# Substitutions in a minibinder against a family 13 glycosyl hydrolase domain

A loop phenylalanine stood out at the target site, alongside a strand and a helix bearing hydrophobic side chains. The target was a glycosyl hydrolase family 13 catalytic domain-containing protein from Actinomycetota, possibly a single domain of it. All structures and binding outcomes were computed predictions, untested by experiment.

Target sequence: MADFGYDVSDYCDVDPIFGTLEDFDCLVAEVHRLGMRLLIDLVPNHSSSEHEWFVDSRSSMDSDKRGFYHWRDPSQNGGPPNNWVSHFGGSAWTFDELTEQYYLHLFLPEQPDLNWNNPNVVKEFDNILKFWLARDVDGFRIDVAQGLVKICLWLTIRLGSLS

Starting 93-residue binder: MYYFKRSNDNIEVEAYEDEDGSPVYLTFLLSNGLPIVIEASPALVKKFFKAFGKEIVKNGKPYISLADITKALQKIFKKKGYDPSSSSKKRKR

Every substitution was made in the binder. Each mutant was built from and compared with the baseline, the best design at that point, and only improvements were carried forward.

## N32G, L34M and S87T

These substitutions tightened the predicted hold on the target and formed the new baseline. Binder Leu34 had packed against target Ile40 and Trp132; the longer, flexible methionine reached Val8, Tyr11, Ile40 and Leu42. Binder Gly32 exchanged asparagine's contact with target Met1 for backbone hydrogen bonding to Ser9, perhaps through glycine's conformational freedom. Binder position 87 made no steady contact either way, so the other changes were likelier contributors, although neither was isolated.

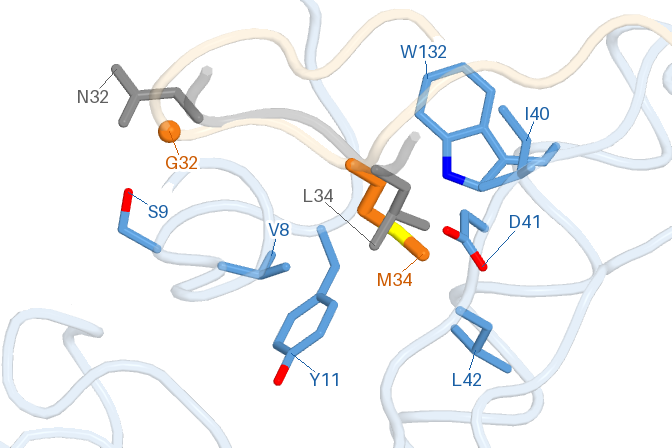
L34M and N32G (old side chains gray, new orange) with target residues in blue, including Val8, Ser9, Tyr11 and Ile40. Only one of the repeated predictions is pictured each time, with dashes for its possible hydrogen bonds; the text goes by what most predictions agree on, which may be fewer bonds.

## I36E, S65G and F77W

Predicted binding deteriorated sharply. Binder Ile36 had rested on target Phe24 and Leu38, Ser65 on target Phe18, and Phe77 on target Leu34 and Met36. The mutant could not be placed reliably, leaving its contacts unknown. A carboxylate facing hydrophobic residues was one plausible cost.

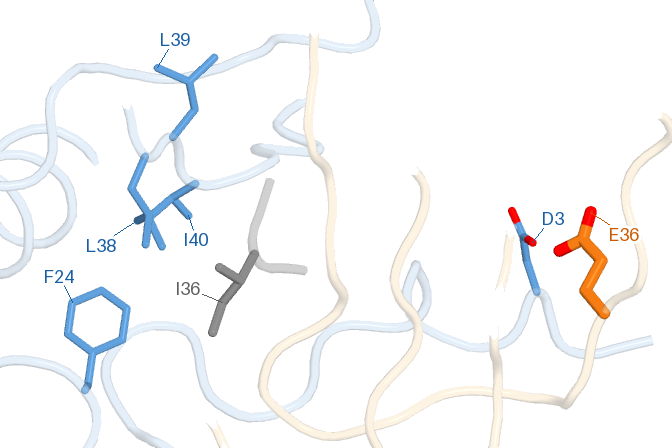
I36E, laid onto the earlier design's pose, with target Phe24, Leu38 and Ile40.

## S31Y, I38R and R91Y

Computed affinity fell, and the binder shifted. Its strand residue Ile38 had packed against target Val31 and Leu38, whereas arginine found no steady partner, suggesting that charge suited this patch poorly. Binder Tyr31 gave up serine's contact with target Phe4, and Tyr91 lost arginine's hydrogen bond to the target Gly35 backbone.

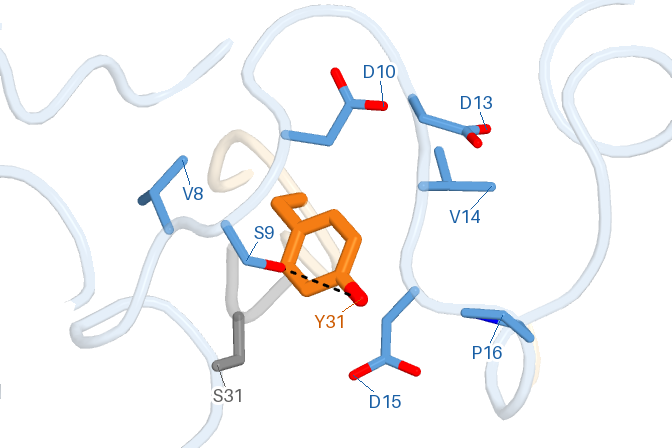
S31Y, with the old binder laid onto the new pose, near target Val8, Ser9 and Asp15.

## Q74K

The prediction for Q74K was no change in binding. Glutamine and lysine both lay against target Glu30 from the binder's second helix. Despite the opposite charges, no salt bridge appeared.

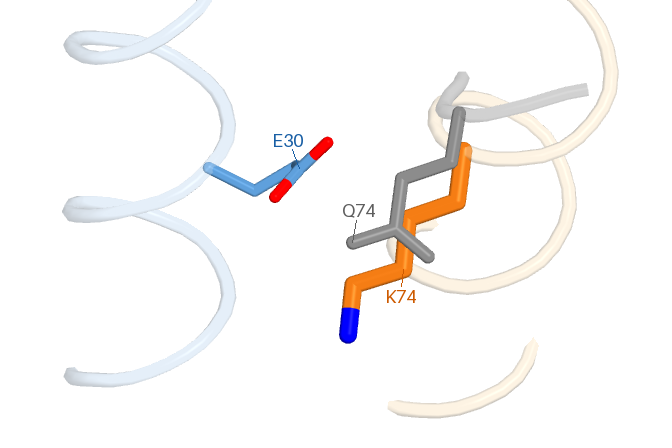
Q74K with target Glu30.

## E12D, L30A and L66A

With these substitutions, modelled binding was maintained. Binder Ala66 kept its backbone hydrogen bond to target Phe18, losing packing on Val14, Phe18 and Phe24 but meeting Leu27. Binder Ala30 still touched target Phe18, while the shorter Asp12 only grazed target Phe4. New hydrogen bonds from the binder's loop backbone to target Asp15 may have offset the losses.

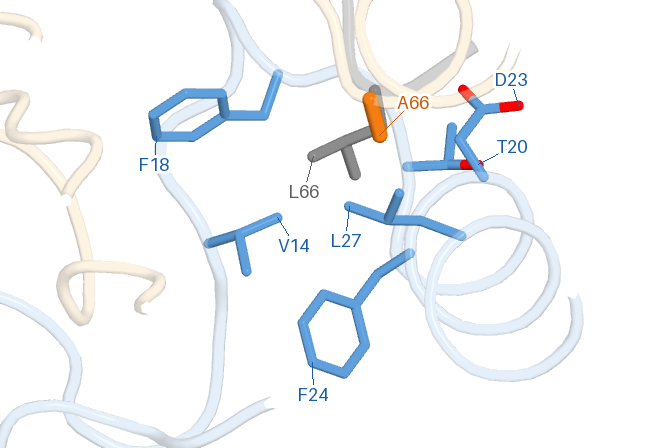
L66A with target Val14, Phe18, Asp23, Phe24 and Leu27.

## N10S

Introducing N10S left predicted binding steady. Binder Asn10 had leaned on target Ile17, whereas serine merely brushed target Phe18. The original loop contact apparently contributed little.

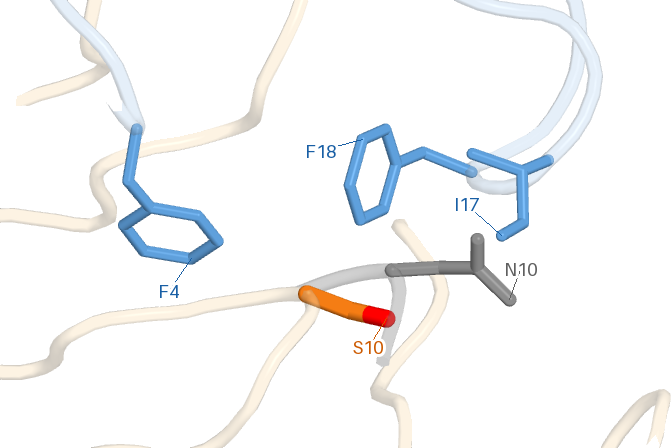
N10S with target Phe4, Ile17 and Phe18.

## L73V

This substitution loosened the predicted hold. Binder Leu73 had reached from the second helix to target Met36. Valine is shorter and less favorable in helices, and either property might have mattered, but the mutant's placement was too uncertain to show its contacts.

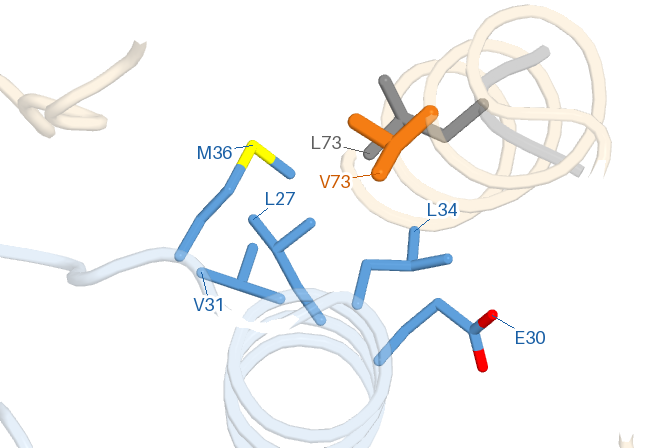
L73V with target Leu27, Val31, Leu34 and Met36.

## G33Q

Predicted binding improved, and G33Q joined the baseline. Binder Gly33 had only skimmed the target's loop; glutamine supplied a side chain that hydrogen-bonded to the backbone of target Asp15. Binder Leu30 also gained a backbone hydrogen bond with target Gly5, and Met34 reached target Trp132, suggesting that the new link seated the whole segment better.

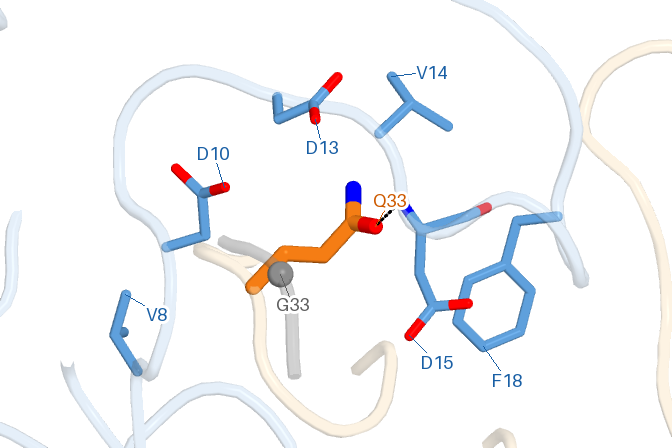
G33Q with target Val8, Asp13, Val14 and Asp15.

## L30P, P35H and Y63L

Computed affinity fell steeply. Binder Pro30 still met target Phe18 but lost the backbone bond to Gly5, possibly because proline restricts the backbone and lacks an amide hydrogen. Neighboring contacts with target Phe4 and Tyr6 disappeared, and binder Leu63 lost tyrosine's contact with target Ile17. Binder His35 added a hydrogen bond to target Asp41 but surrendered proline's packing on Gly5 and Tyr6.

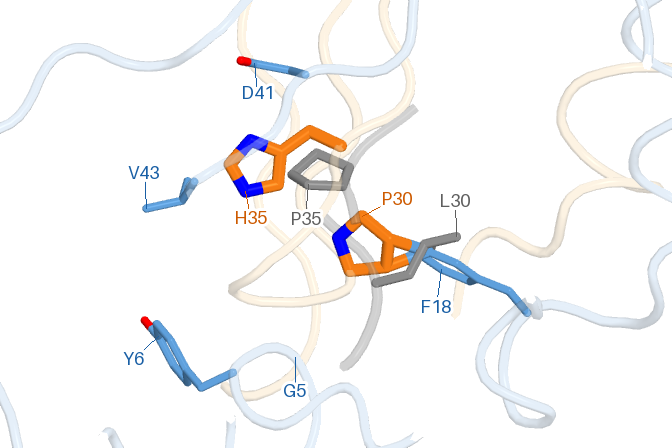
P35H and L30P with target Gly5, Tyr6, Phe18 and Asp41.

## N10E, E39K and I64G

The prediction was a loss in binding. Binder Lys39 kept the backbone bond to target Arg37 but lost glutamate's packing against it, consistent with repulsion between like charges. Binder Glu10 sat closer to target Ile17 and Phe18 than asparagine had. Binder position 64 remained marginal to the interface, although glycine may have loosened its loop.

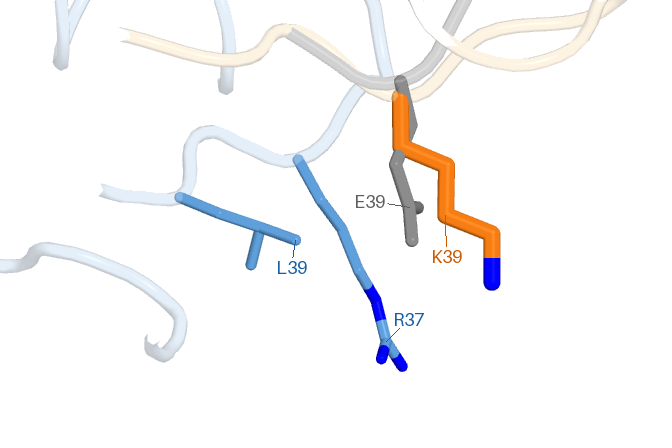
E39K with target Arg37 and Leu39.

## N10Y, T70S and Q74Y

Modelled binding was reduced. Binder Thr70 had packed against target Leu27 and Glu30, which serine, lacking the methyl group, scarcely reached. Binder Tyr74 lost glutamine's hydrogen bond to target Glu30. These helix losses may have outweighed the new packing of binder Tyr10 on target Ile17 and Phe18.

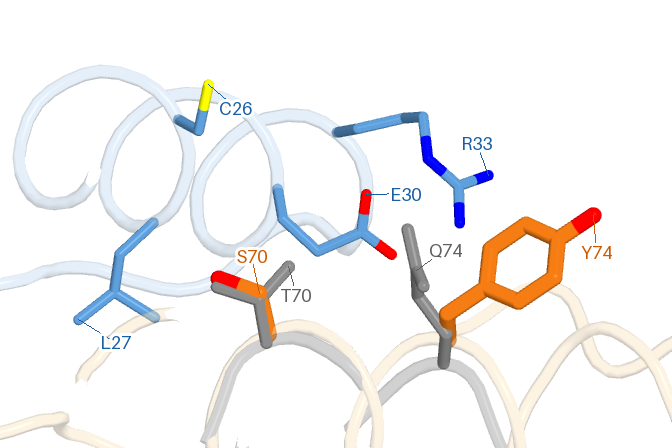
T70S and Q74Y with target Cys26, Leu27, Glu30 and Arg33.

## I38Q, S65M and L66W

Introducing these substitutions gave much looser predicted binding. Polar Gln38 in the binder lost isoleucine's packing on target Val31 and Met36, and Met65 made only glancing contact with target Phe18. Binder Trp66 additionally reached target Thr20 and Leu27, but the binder shifted, losing contacts with target Phe4 and Gly5. The bulky ring may have displaced it.

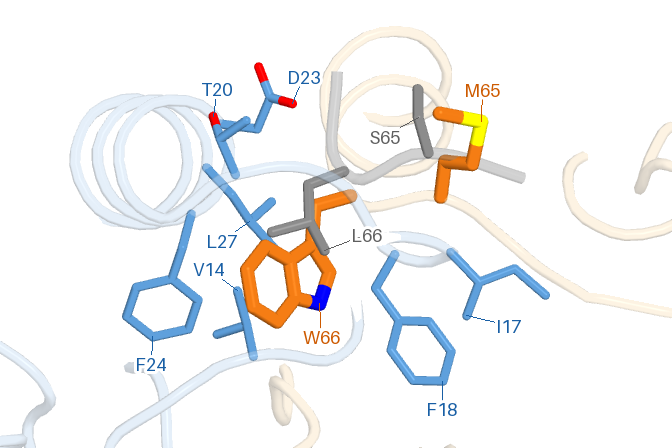
L66W and S65M with target Phe18, Thr20, Phe24 and Leu27.

## E12Y, L30M and E39D

The predicted hold became looser. Binder Met30 retained target Phe18 but lost the backbone bond to Gly5. Binder Tyr12 and Asp39 kept their predecessors' contacts with target Phe4 and Arg37, respectively. Beyond the lost bond, the contacts offered little explanation.

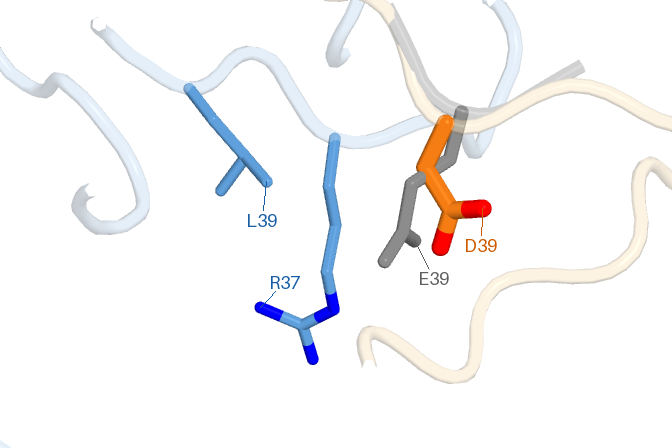
E39D with target Arg37 and Leu39.

## G32V

Predicted binding deteriorated against the baseline. Binder Gly32 had lightly touched target Asp7, Val8 and Ser9; valine made no lasting contact. The nearby hydrogen bonds to target Gly5 and Asp15 also vanished, as did binder Ser31's packing on target Phe4. Glycine probably permitted a loop shape that branched valine could not readily adopt.

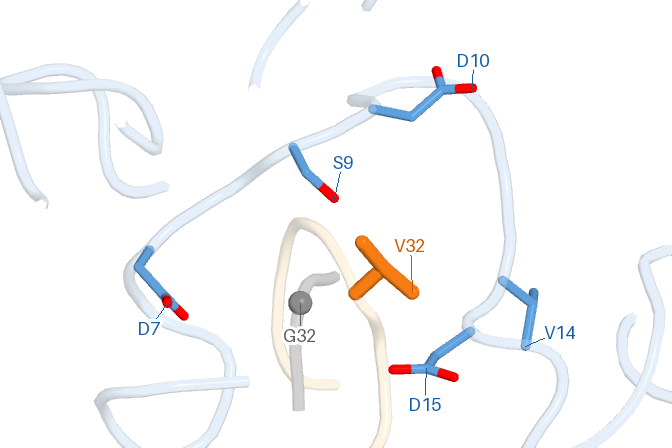
G32V with target Asp7, Ser9 and Asp15.

## L29I, I36F and L73F

Computed affinity stayed about where it was. Binder Phe36 kept target Leu38 and traded Phe24 for Leu27 and Ile40, while binder Phe73 added target Leu27 and Met36 to Leu34. Binder Ile29 lost leucine's packing on target Phe4 and Tyr6, and the bond to target Gly5 disappeared. Broader aromatic packing may have balanced these losses.

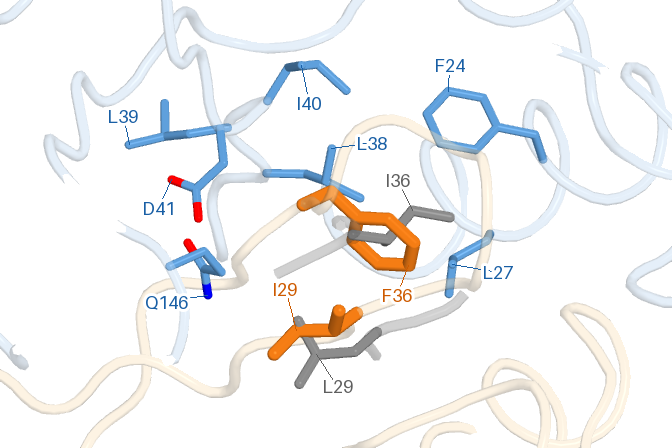
I36F and L29I with target Phe24, Leu27, Leu38 and Ile40.

## L30W, P35R and Q74N

The predicted result was weaker binding. Binder Trp30 touched target Val14 as well as Phe18 but lost the Gly5 bond, and the binder moved. Its Arg35 lacked proline's packing on target Gly5, Tyr6 and Asp41, while the shorter Asn74 no longer hydrogen-bonded to target Glu30. Any of these could have contributed.

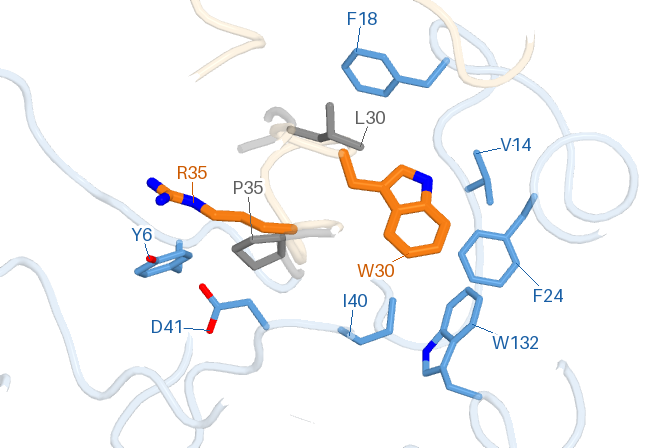
P35R and L30W with target Tyr6, Val14, Phe18 and Asp41.

## Y25Q

With Y25Q, modelled binding was maintained. Binder Tyr25 had hardly touched target Leu39 and Arg141, whereas glutamine hydrogen-bonded to Arg141. That bond may simply have replaced similar ones with water.

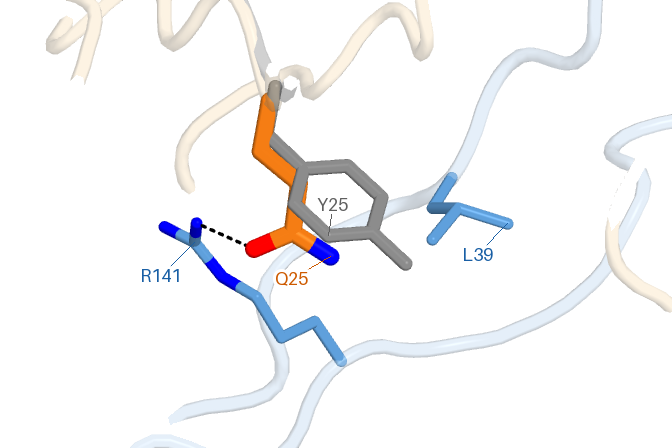
Y25Q with target Leu39 and Arg141.

## D20K, L30F and S31K

Introducing these substitutions gave tighter predicted binding, and they were kept. Like leucine, binder Phe30 met target Phe18 and preserved the Gly5 backbone bond, but it also offered ring-to-ring packing. Binder Lys31 retained target Phe4, and Gln33 gained packing on target Val14 and Asp15. Binder position 20 stayed out of steady contact, although added positive charge might have suited the acidic target. The individual contributions were not separated.

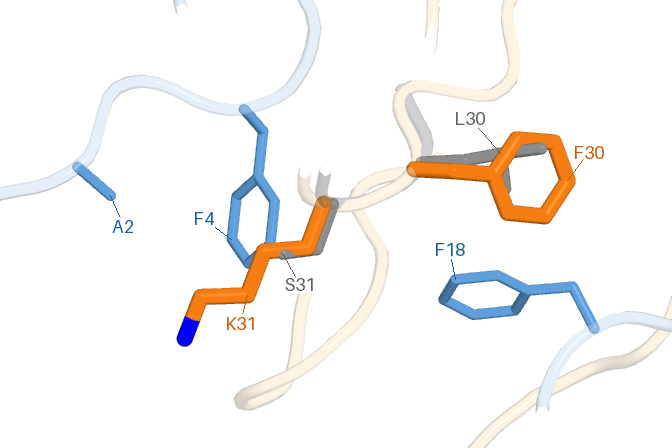
L30F and S31K with target Ala2, Phe4 and Phe18.

## The final design and the target's preferences

The best design carried D20K, L30F, S31K, N32G, G33Q, L34M and S87T. It was predicted to bind far better than the start, with moderate confidence in its interface.

Final sequence: MYYFKRSNDNIEVEAYEDEKGSPVYLTFLFKGQMPIVIEASPALVKKFFKAFGKEIVKNGKPYISLADITKALQKIFKKKGYDPSSTSKKRKR

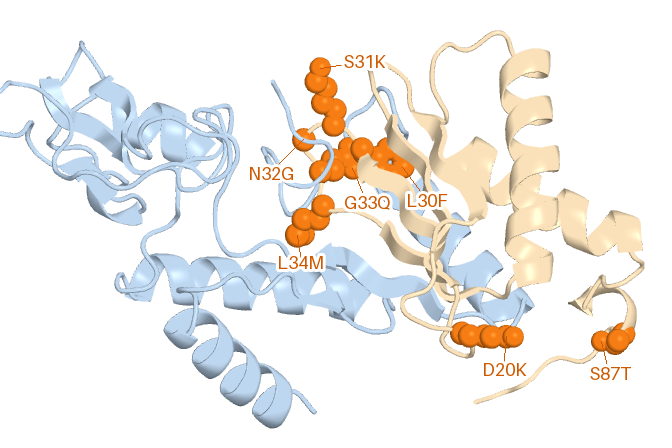
The final complex, with the target pale blue, the binder pale orange and side chains differing from the start as orange spheres.

The predictions favored a binder whose Pro35, Val37 and Glu39 paired, backbone to backbone, with target Asp41, Leu39 and Arg37. Hydrophobic side chains at binder positions 36 and 38 covered target Phe24, Val31, Met36 and Leu38. In the binder's helix, Leu66 bonded to the target Phe18 backbone, Thr70 and glutamine or lysine at 74 met target Glu30, and position 73 suited a hydrophobe larger than valine.

The predicted gains centered on binder positions 30 to 34: phenylalanine against target Phe18, glycine at 32, glutamine reaching the target Asp15 backbone, and methionine among target Val8, Tyr11, Ile40, Leu42 and Trp132. Of these, only the glycine and glutamine were supported by single substitutions.

The predictions disfavored valine at binder positions 32 and 73. Less directly, combined substitutions argued against charged or polar residues at 36 and 38, lysine at 39, replacing Pro35, tryptophan at 66, and proline, methionine or tryptophan at 30.